Editing an antibody against a Chloroflexota cupin

The surface this antibody covers is mostly strands and their adjoining loops, with a little helix, and it mixes aromatic and aliphatic side chains with several arginines. It belongs to a Cupin 2 conserved barrel domain-containing protein from Chloroflexota.

Target sequence: MAIRELPVAITHWQGSQHPSLSTIMGIMKNEGLRPYMWSTLPNHRYGIRTHNYDKTLFVIDGTLEIHLPDSNKIVHLRSGDRITIPASVRHMTVVGATGAKCVEASIQRTRRRQ

Starting antibody Fv: VH: QVQLQESGPGLVKPSETLSLTCTVSGFSIDYEDLHWVRQAPGKGLEWLGVINGAGDAAYNTPFTSRLTISVDTSKNQFSLKLSSVTAADTAVYYCARDDPSQDLHWGQGTLVTVSS VL: EIVLTQSPDFQSVTPKEKVTITCRASQSVYMNLHWYQQKPDQSPKLLIKHADELASGIPSRFSGSGSGTDFTLTINSLEAEDAATYYCQQFLSRPRTFGQGTKLEIK

Co-folded model of the target and the binder:
């Protein structure tokens, strides 16, 4: 029996113009996140990984595929699209043929006063 | 653990081609960005370029005509060739890999001296 | 290309003192900045990633702060082993660039 992974959240860009880097950085900063940008060469493949936090990511330029092996799904992202991948979700990222620029930040699942 | 080790000749004559190989162990280079960075004696760090496992590369602007970075995934190696070298190319050459967080993990470096 | 300018170039310090090193970018790099430590004849070692996140295995006396164009590396209560050259590095755009370095020596 296949074990279904936790769902990912996908939001598509609703604006009539593709978002700029500064716009996306502003959106994520207004949410209280600490975003950073990454860009990479065409066709780059990041191996399967997990993280102990929720990861949220906007595509600002190019395309990305997020492969979710435990649910056997592939999510396709383009400029303006956002994905949030919960902690412990296995995923592999494939960069499209034109490369990608993305803005990423962590969201801590547990907020404790220590 | 992941190791990166540079290898190649330590002495290169002016106008010749500098060739270095980086051997990676403990991880497959198919899933990494692979970088070359150099440091002239007593000077700062200079990024040369990056390649991925598919062979797509980008180079720092001053080096686009002289620098080739290549990858051999079957040997888990990537390499650097810098043509037409001068004394200004004398440096310690580092290979490095990074992950999606853009952290560089560095080799030990190898000194290449360009001298007659 | 984004130029990073560090200050100071050199500082002679006494153990247990607080040390502050700055890095100024020629344009905003947001949080896309790392700090590295390099000891003589060694490769650089990552200290701080994303401007303010302590790298794995790095002592808590190291911290980073700032965003945009102005960044600070702080060593709270310097130890003798911290004598090294420190570099900031931006990874917002290619080419990736480094600051010119700050050398710390122990008095």
């Amino acid at each position: 029996m296949a074990i279904r992974e936790l769902p990912v959240a996908i939001t598509h860009w609703q604006g009539s113009q593709h978002p700029s880097l500064s716009t996306i950085m502003g959106i994520m900063k207004n949410e209280g996140l600490r975003p950073y940008m990454w860009s990479t060469l065409p066709n780059h493949r990041y191996g399967i990984r997990t993280h102990n936090y929720d990861k949220t990511l906007f595509v600002i330029d190019g395309t990305l595929e997020i492969h979710l092996p435990d649910s056997n799904k592939i999510v396709h992202l383009r400029s303006g699209d956002r994905i949030t991948i919960p902690a412990s979700v296995r995923h592999m990222t494939v960069v499209g043929a034109t490369g990608a620029k993305c803005v990423e930040a962590s969201i801590q699942r547990t907020r404790r006063r220590q | 653990q992941v190791q990166l080790q540079e290898s190649g000749p330590g002495l290169v004559k002016p106008s010749e081609t500098l060739s270095l190989t980086c051997t990676v162990s403990g991880f497959s280079i198919d899933y990494e960005d692979l970088h070359w960075v150099r440091q002239a004696p007593g000077k700062g760090l200079e990024w040369l370029g990056v390649i991925n496992g598919a062979g797509d590369a980008a180079y720092n602007t001053p080096f686009t005509s002289r620098l080739t970075i290549s990858v051999d995934t079957s040997k888990n190696q990537f390499s650097l060739k810098l043509s037409s070298v001068t004394a200004a190319d004398t440096a310690v050459y580092y290979c490095a890999r990074d992950d999606p967080s853009q952290d560089l993990h560095w080799g030990q470096g190898t000194l290449v001296t360009v001298s007659s | 290309e984004i130029v990073l300018t560090q200050s100071p170039d050199f500082q002679s310090v006494t153990p247990k003192e607080k040390v502050t090193i700055t890095c100024r970018a020629s344009q905003s790099v947001y949080m896309n900045l790392h700090w590295y430590q390099q000891k003589p004849d060694q490769s650089p070692k990552l200290l701080i990633k994303h401007a303010d996140e302590l790298a794995s295995g790095i002592p808590s006396r190291f911290s980073g702060s700032g965003s945009g164009t102005d960044f600070t590396l702080t060593i709270n209560s310097l130890e003798a082993e911290d004598a090294a050259t420190y570099y900031c590095q931006q990874f917002l755009s290619r080419p990736r660039t480094f600051g010119q370095g700050t050398k710390l020596e122990i008095k």

Numbering runs sequentially along each chain. All structures and outcomes here are inferred from computer predictions, not measured. Each design is made from the running best and compared with it, beginning with the starting antibody.

What happens with light-chain H50M?

Prediction: The design ranks far lower and is dropped. Light-chain His50 lies against target Tyr36, whereas the methionine variant cannot be placed reliably on the target. A flat, polar ring may suit that tyrosine better than a flexible chain does.

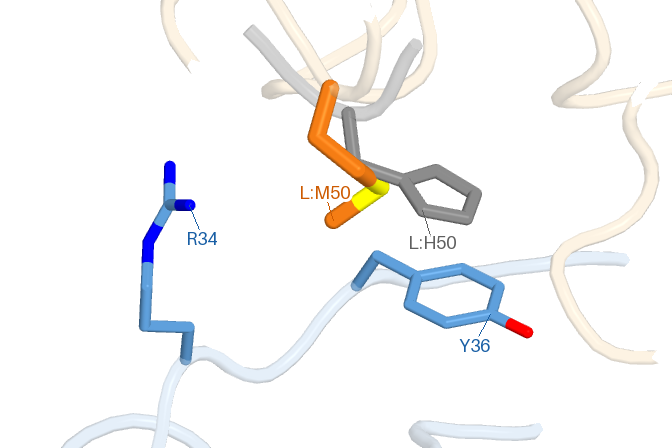
Light-chain H50M, with the old side chain in gray, the new one in orange, and target Arg34 and Tyr36 in blue. Throughout, dashed lines are the polar contacts of just the one model drawn; a bond that most other predictions lack is treated as absent in the text.

How does light-chain R94K fare?

Prediction: It is computed to be strongly unfavorable. Light-chain Arg94 only grazes target Ser39 and Leu41, yet lysine leaves the complex without a dependable arrangement. Both side chains are positive, and such faint contacts do not explain so large a loss.

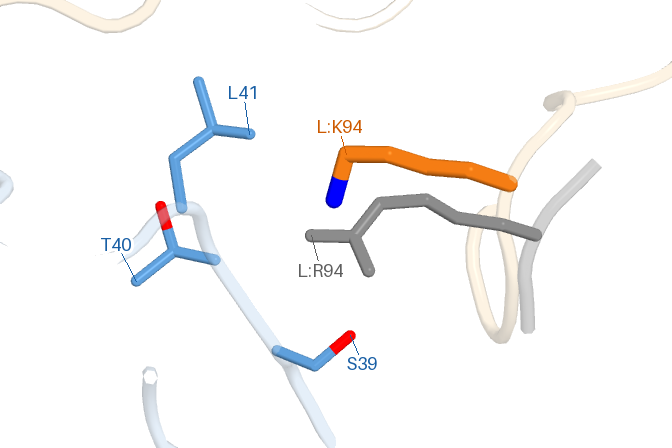
Light-chain R94K beside target Ser39, Thr40 and Leu41.

What does heavy-chain D33F do?

Prediction: It ranks much lower. Heavy-chain Asp33 hydrogen-bonds to target Thr40, and no trustworthy complex emerges with phenylalanine. The ring cannot make that bond and may be too bulky for the space.

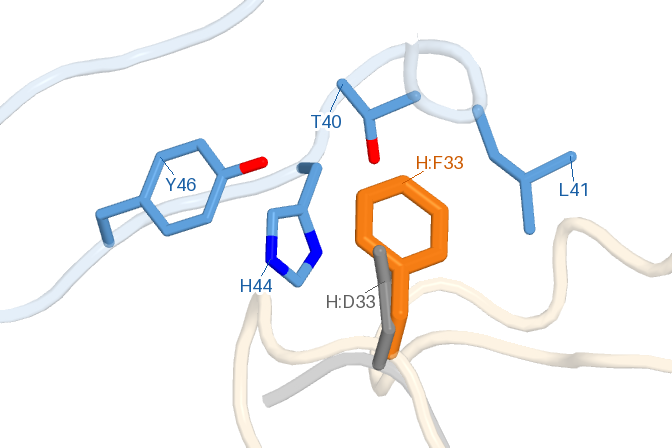
Heavy-chain D33F overlaid on the earlier pose, with target Thr40, Leu41, His44 and Tyr46.

What if heavy-chain D56N is combined with light-chain N32Y, D52T and F91M?

Prediction: The set is computed to be very unfavorable, so the starting antibody remains the running best. Before the edits, heavy-chain Asp56 rests on target Pro42. Light-chain Asn32 touches target Tyr36 and Met37 and hydrogen-bonds to the latter's backbone, light-chain Asp52 forms a salt bridge with target Arg34, and light-chain Phe91 meets target Tyr36. The variant's placement is uncertain, and no single edit can be blamed.

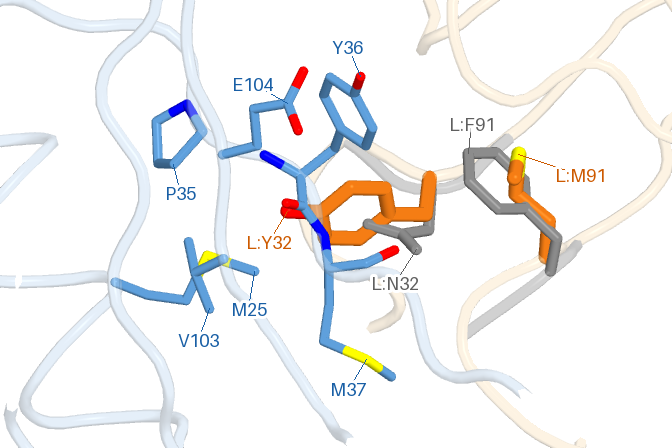
Light-chain N32Y and F91M overlaid on the earlier pose, near target Pro35, Tyr36 and Met37.

Where does light-chain M31L rank?

Prediction: It ranks higher and becomes the running best. Light-chain Met31, in CDR-L1, only brushes target Arg34 and Pro35, while leucine settles against that arginine. The branched, less flexible side chain probably fits the arginine's hydrocarbon stem more snugly.

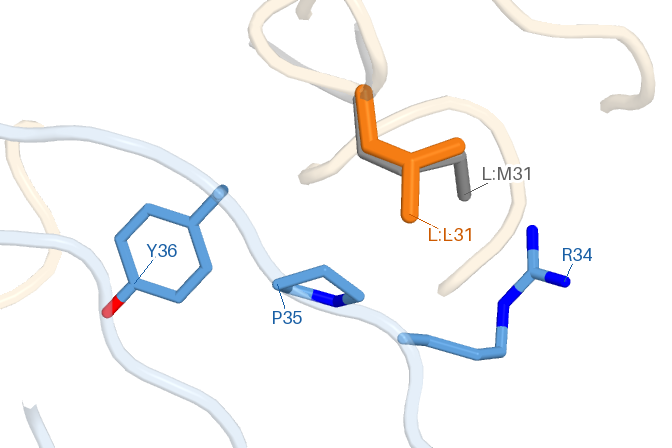
Light-chain M31L with target Arg34, Pro35 and Tyr36.

What follows from heavy-chain A58L, P100E and Q102L with light-chain F91V?

Prediction: This design ranks far lower, and none of its edits is kept. In the running best, heavy-chain Ala58 skims target Leu41, heavy-chain Pro100 and Gln102 lie against target Arg49 and Trp38 respectively, and light-chain Phe91 meets target Tyr36. With all of them changed and no reliable structure, the cause cannot be isolated.

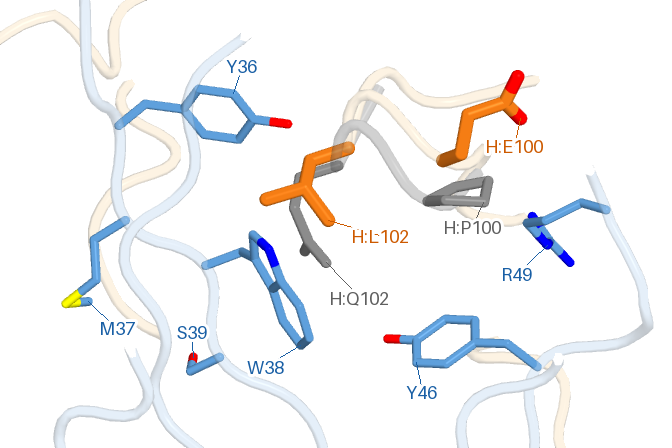
Heavy-chain P100E and Q102L overlaid on the earlier pose, near target Tyr36, Trp38, Tyr46 and Arg49.

How do heavy-chain E32Y and A58V fare alongside light-chain F91P and R94Y?

Prediction: Together they are computed to be unfavorable. Heavy-chain Tyr32 gains a backbone hydrogen bond to target His44, which the glutamate hardly reached, and heavy-chain Val58 stays marginal at target Leu41. Heavy-chain Tyr31 and Asp33 pick up target Tyr46.

However, light-chain Pro91 and Tyr94 make no lasting contact, and heavy-chain Val50 and Asp56 let go of target Leu41 and Pro42. The losses seem to outweigh the gains, and the running best stands.

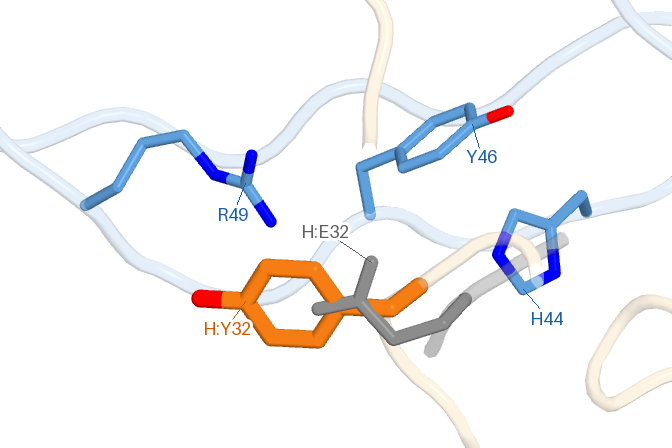
Heavy-chain E32Y with target His44, Tyr46 and Arg49.

What does heavy-chain D56N do alone?

Prediction: It is computed to be strongly favorable and joins light-chain M31L in the running best. Aspartate at this CDR-H2 position simply rests on target Pro42. Asparagine keeps that contact and adds a hydrogen bond to the proline's backbone, plausibly because its amide can donate to a carbonyl oxygen and a carboxylate cannot. Elsewhere, light-chain His50 gains a backbone hydrogen bond to target Arg34, and heavy-chain Val50 leaves target Leu41. The earlier combination containing D56N had hidden its benefit.

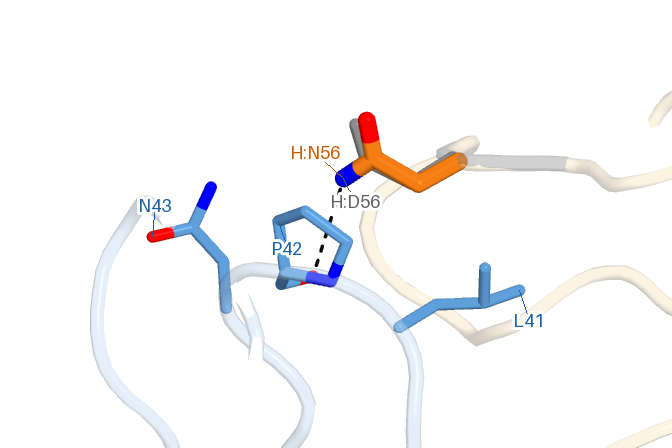
Heavy-chain D56N beside target Leu41, Pro42 and Asn43.

What is the effect of light-chain R94N?

Prediction: The design ranks lower and is set aside. Arginine's glancing contacts with target Ser39, Thr40 and Leu41 disappear with the shorter asparagine. Heavy-chain Gln102 also loses target Trp38, and light-chain His50 loses its bond to target Arg34. New contacts, from heavy-chain Asn56 to target Leu41 and from heavy-chain Asp99 to target Tyr46 and Arg49, apparently do not compensate. Given the lysine result, arginine may help position the wider interface.

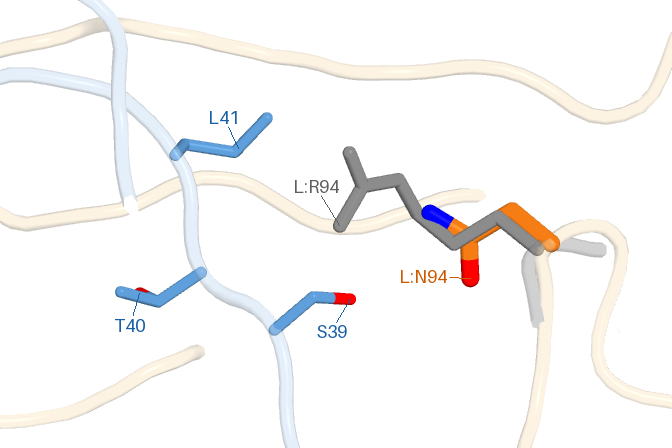
Light-chain R94N with target Ser39, Thr40 and Leu41.

How does heavy-chain P100K compare?

Prediction: It ranks about level and is not adopted. Proline and lysine at this CDR-H3 position both just skim target Tyr36 and Arg49, so the new charge appears to find no partner in this design.

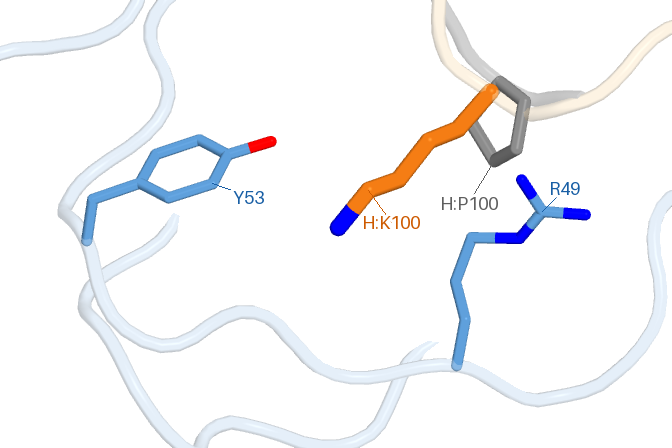
Heavy-chain P100K near target Arg49 and Tyr53.

What about heavy-chain N56S?

Prediction: The edit is computed to be roughly neutral, and asparagine stays. Serine preserves the hydrogen bond to the backbone of target Pro42 while shifting its packing to target Leu41. This supports the idea that the position favors an uncharged hydrogen-bond donor.

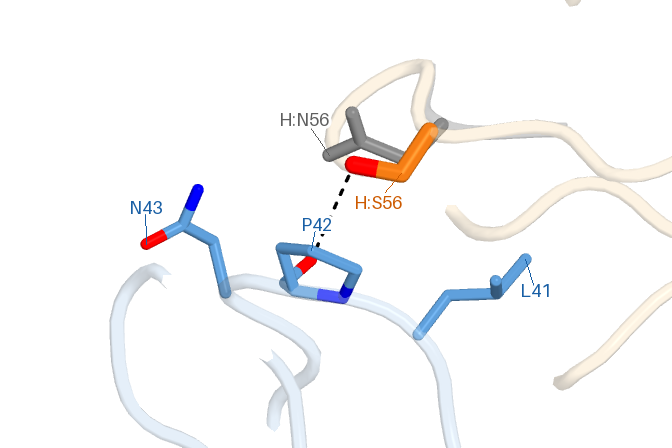
Heavy-chain N56S beside target Leu41, Pro42 and Asn43.

What comes of light-chain D52M?

Prediction: The ranking hardly moves, so aspartate is retained. Its salt bridge with target Arg34 gives way to methionine lying along the same arginine. Light-chain His50 loses its bond to that residue, while heavy-chain Pro100 gains contact with target Arg49. Nonpolar contact seems able to stand in for the charge pair.

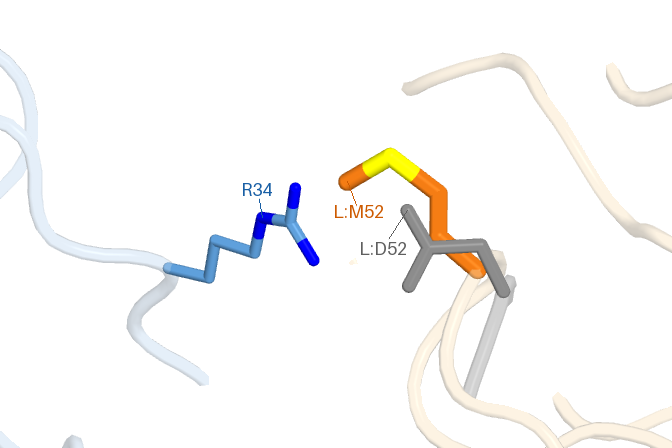
Light-chain D52M next to target Arg34.

Where does heavy-chain Y31F rank?

Prediction: It ranks about the same, leaving the running best unchanged. Either ring lies against target Arg45 and Gly47, which suggests that the tyrosine hydroxyl adds little.

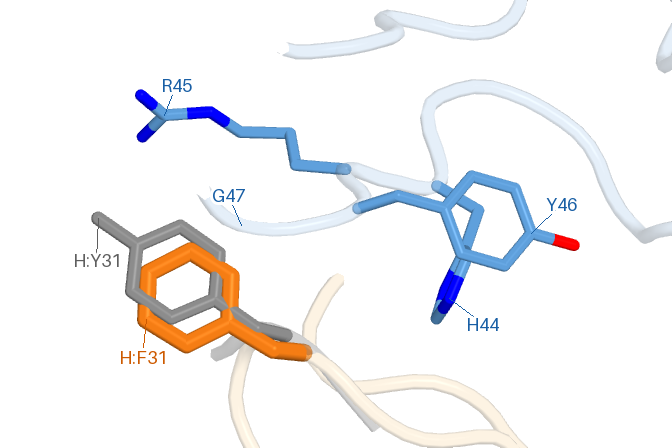
Heavy-chain Y31F with target His44, Arg45, Tyr46 and Gly47.

What happens when heavy-chain Q102G accompanies light-chain L31D, L92F and R94P?

Prediction: The combination is computed to be highly unfavorable and is discarded. It removes the heavy-chain Gln102 side chain from target Trp38, puts a charge where light-chain Leu31 meets target Arg34 and Pro35, and enlarges light-chain Leu92 at target Met37. It also replaces the sensitive light-chain Arg94. No credible complex results, and any of these edits could contribute.

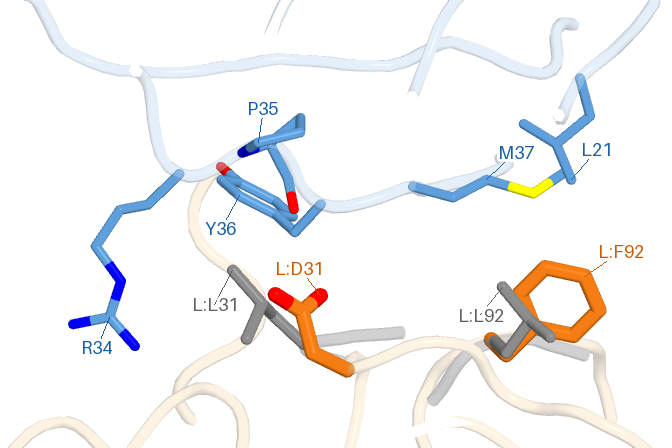
Light-chain L31D and L92F near target Leu21, Arg34, Pro35 and Met37.

How does light-chain L92D fare?

Prediction: It ranks far below the running best. Light-chain Leu92 makes a nonpolar contact with target Met37, and the aspartate variant has no well-defined placement. Burying a carboxylate against methionine would probably strip away its water without supplying a polar partner.

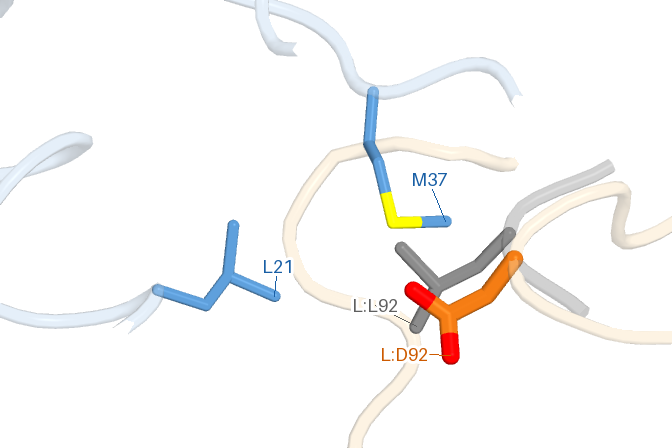
Light-chain L92D with target Leu21 and Met37.

What does light-chain L31F do?

Prediction: It is computed to be unfavorable, so leucine stays. Phenylalanine keeps leucine's contacts with target Arg34 and Pro35 and also reaches target Lys29, while heavy-chain Pro100 gains a backbone hydrogen bond to target Tyr36. These added contacts do not account for the decline, though the ring may be larger than the site comfortably accepts.

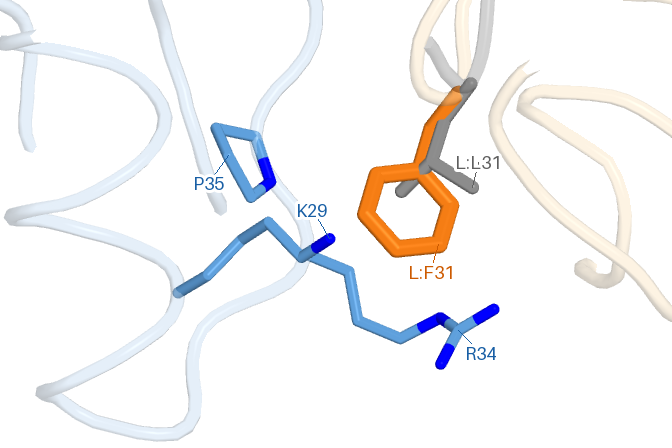
Light-chain L31F beside target Lys29, Arg34 and Pro35.

What is the effect of light-chain F91P by itself?

Prediction: The design ranks lower and is not kept. Phenylalanine sits against target Tyr36, whereas proline makes no consistent contact. Heavy-chain Pro100 picks up target Tyr46, but this apparently does not repay the lost aromatic packing.

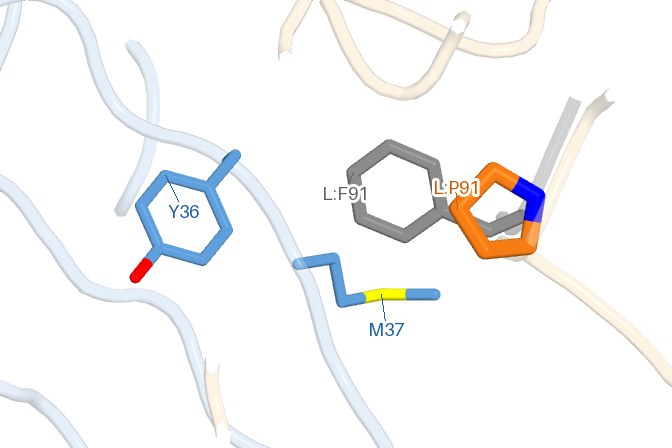
Light-chain F91P with target Tyr36 and Met37.

What follows from heavy-chain D30R, E32Y, D33S and P100K together?

Prediction: This design ranks higher and becomes the running best. The CDR-H1 edits touch the target only lightly. Heavy-chain Arg30 grazes target Arg45 as the aspartate did, heavy-chain Tyr32 brushes target Arg45 as well as His44, and heavy-chain Ser33 trades the hydrogen bond with target Thr40 for a faint contact with target His44.

In CDR-H3, where proline only skimmed the surface, heavy-chain Lys100 makes a backbone hydrogen bond to target Tyr36, lies along target Trp38 and Tyr46, and forms a salt bridge with target Glu104, despite the nearby positive charge of target Lys55. Heavy-chain Asp99 also pairs with target Arg49. Lysine's long stem and charged tip suit such aromatic and acidic neighbors. Since P100K alone was neutral, the other edits may help it reach them, but no single edit can take the credit.

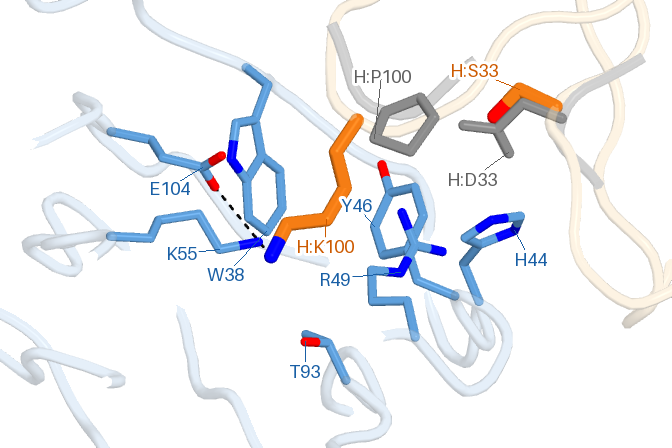
Heavy-chain P100K and D33S with target Trp38, His44, Tyr46, Arg49, Lys55 and Glu104.

That design is the overall best and ranks far higher than the start, with a confidently predicted interface. It carries light-chain M31L and heavy-chain D30R, E32Y, D33S, D56N and P100K.

Final sequence: VH: QVQLQESGPGLVKPSETLSLTCTVSGFSIRYYSLHWVRQAPGKGLEWLGVINGAGNAAYNTPFTSRLTISVDTSKNQFSLKLSSVTAADTAVYYCARDDKSQDLHWGQGTLVTVSS VL: EIVLTQSPDFQSVTPKEKVTITCRASQSVYLNLHWYQQKPDQSPKLLIKHADELASGIPSRFSGSGSGTDFTLTINSLEAEDAATYYCQQFLSRPRTFGQGTKLEIK

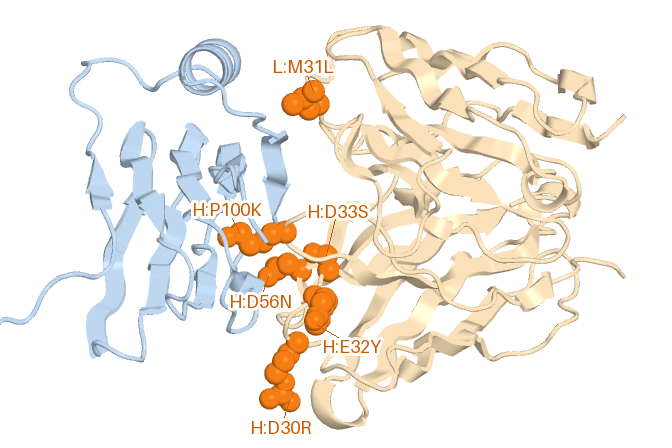
The whole final complex, with the target in pale blue, the antibody in pale orange and side chains that differ from the start as orange spheres.

On the light chain, the predictions favor close packing along target Arg34 to Met37. That means rings at light-chain positions 50 and 91 against target Tyr36, leucine at light-chain 31 against target Arg34 and Pro35, and leucine at light-chain 92 against target Met37. Light-chain Arg94 is preferred despite its sparse contacts. Light-chain Tyr30, on target Leu21 and Met25, and light-chain Asn32, bonded to the backbone of target Met37, also belong to the modelled interface, though neither is tested alone.

On the heavy chain, the predictions favor an uncharged donor, asparagine or serine, at position 56 for the backbone of target Pro42, which heavy-chain Asn52 also engages. Heavy-chain Lys100 reaching target Glu104 is favored as part of a set with the CDR-H1 edits. There is latitude at heavy-chain 31, which accepts tyrosine or phenylalanine, and at light-chain 52, which accepts aspartate or methionine. For predicted binding, the things to avoid are a bulky ring at heavy-chain 33 or light-chain 31, a negative charge at light-chain 92, the loss of the aromatic ring at light-chain 50 or 91, and the replacement of light-chain Arg94, even by lysine.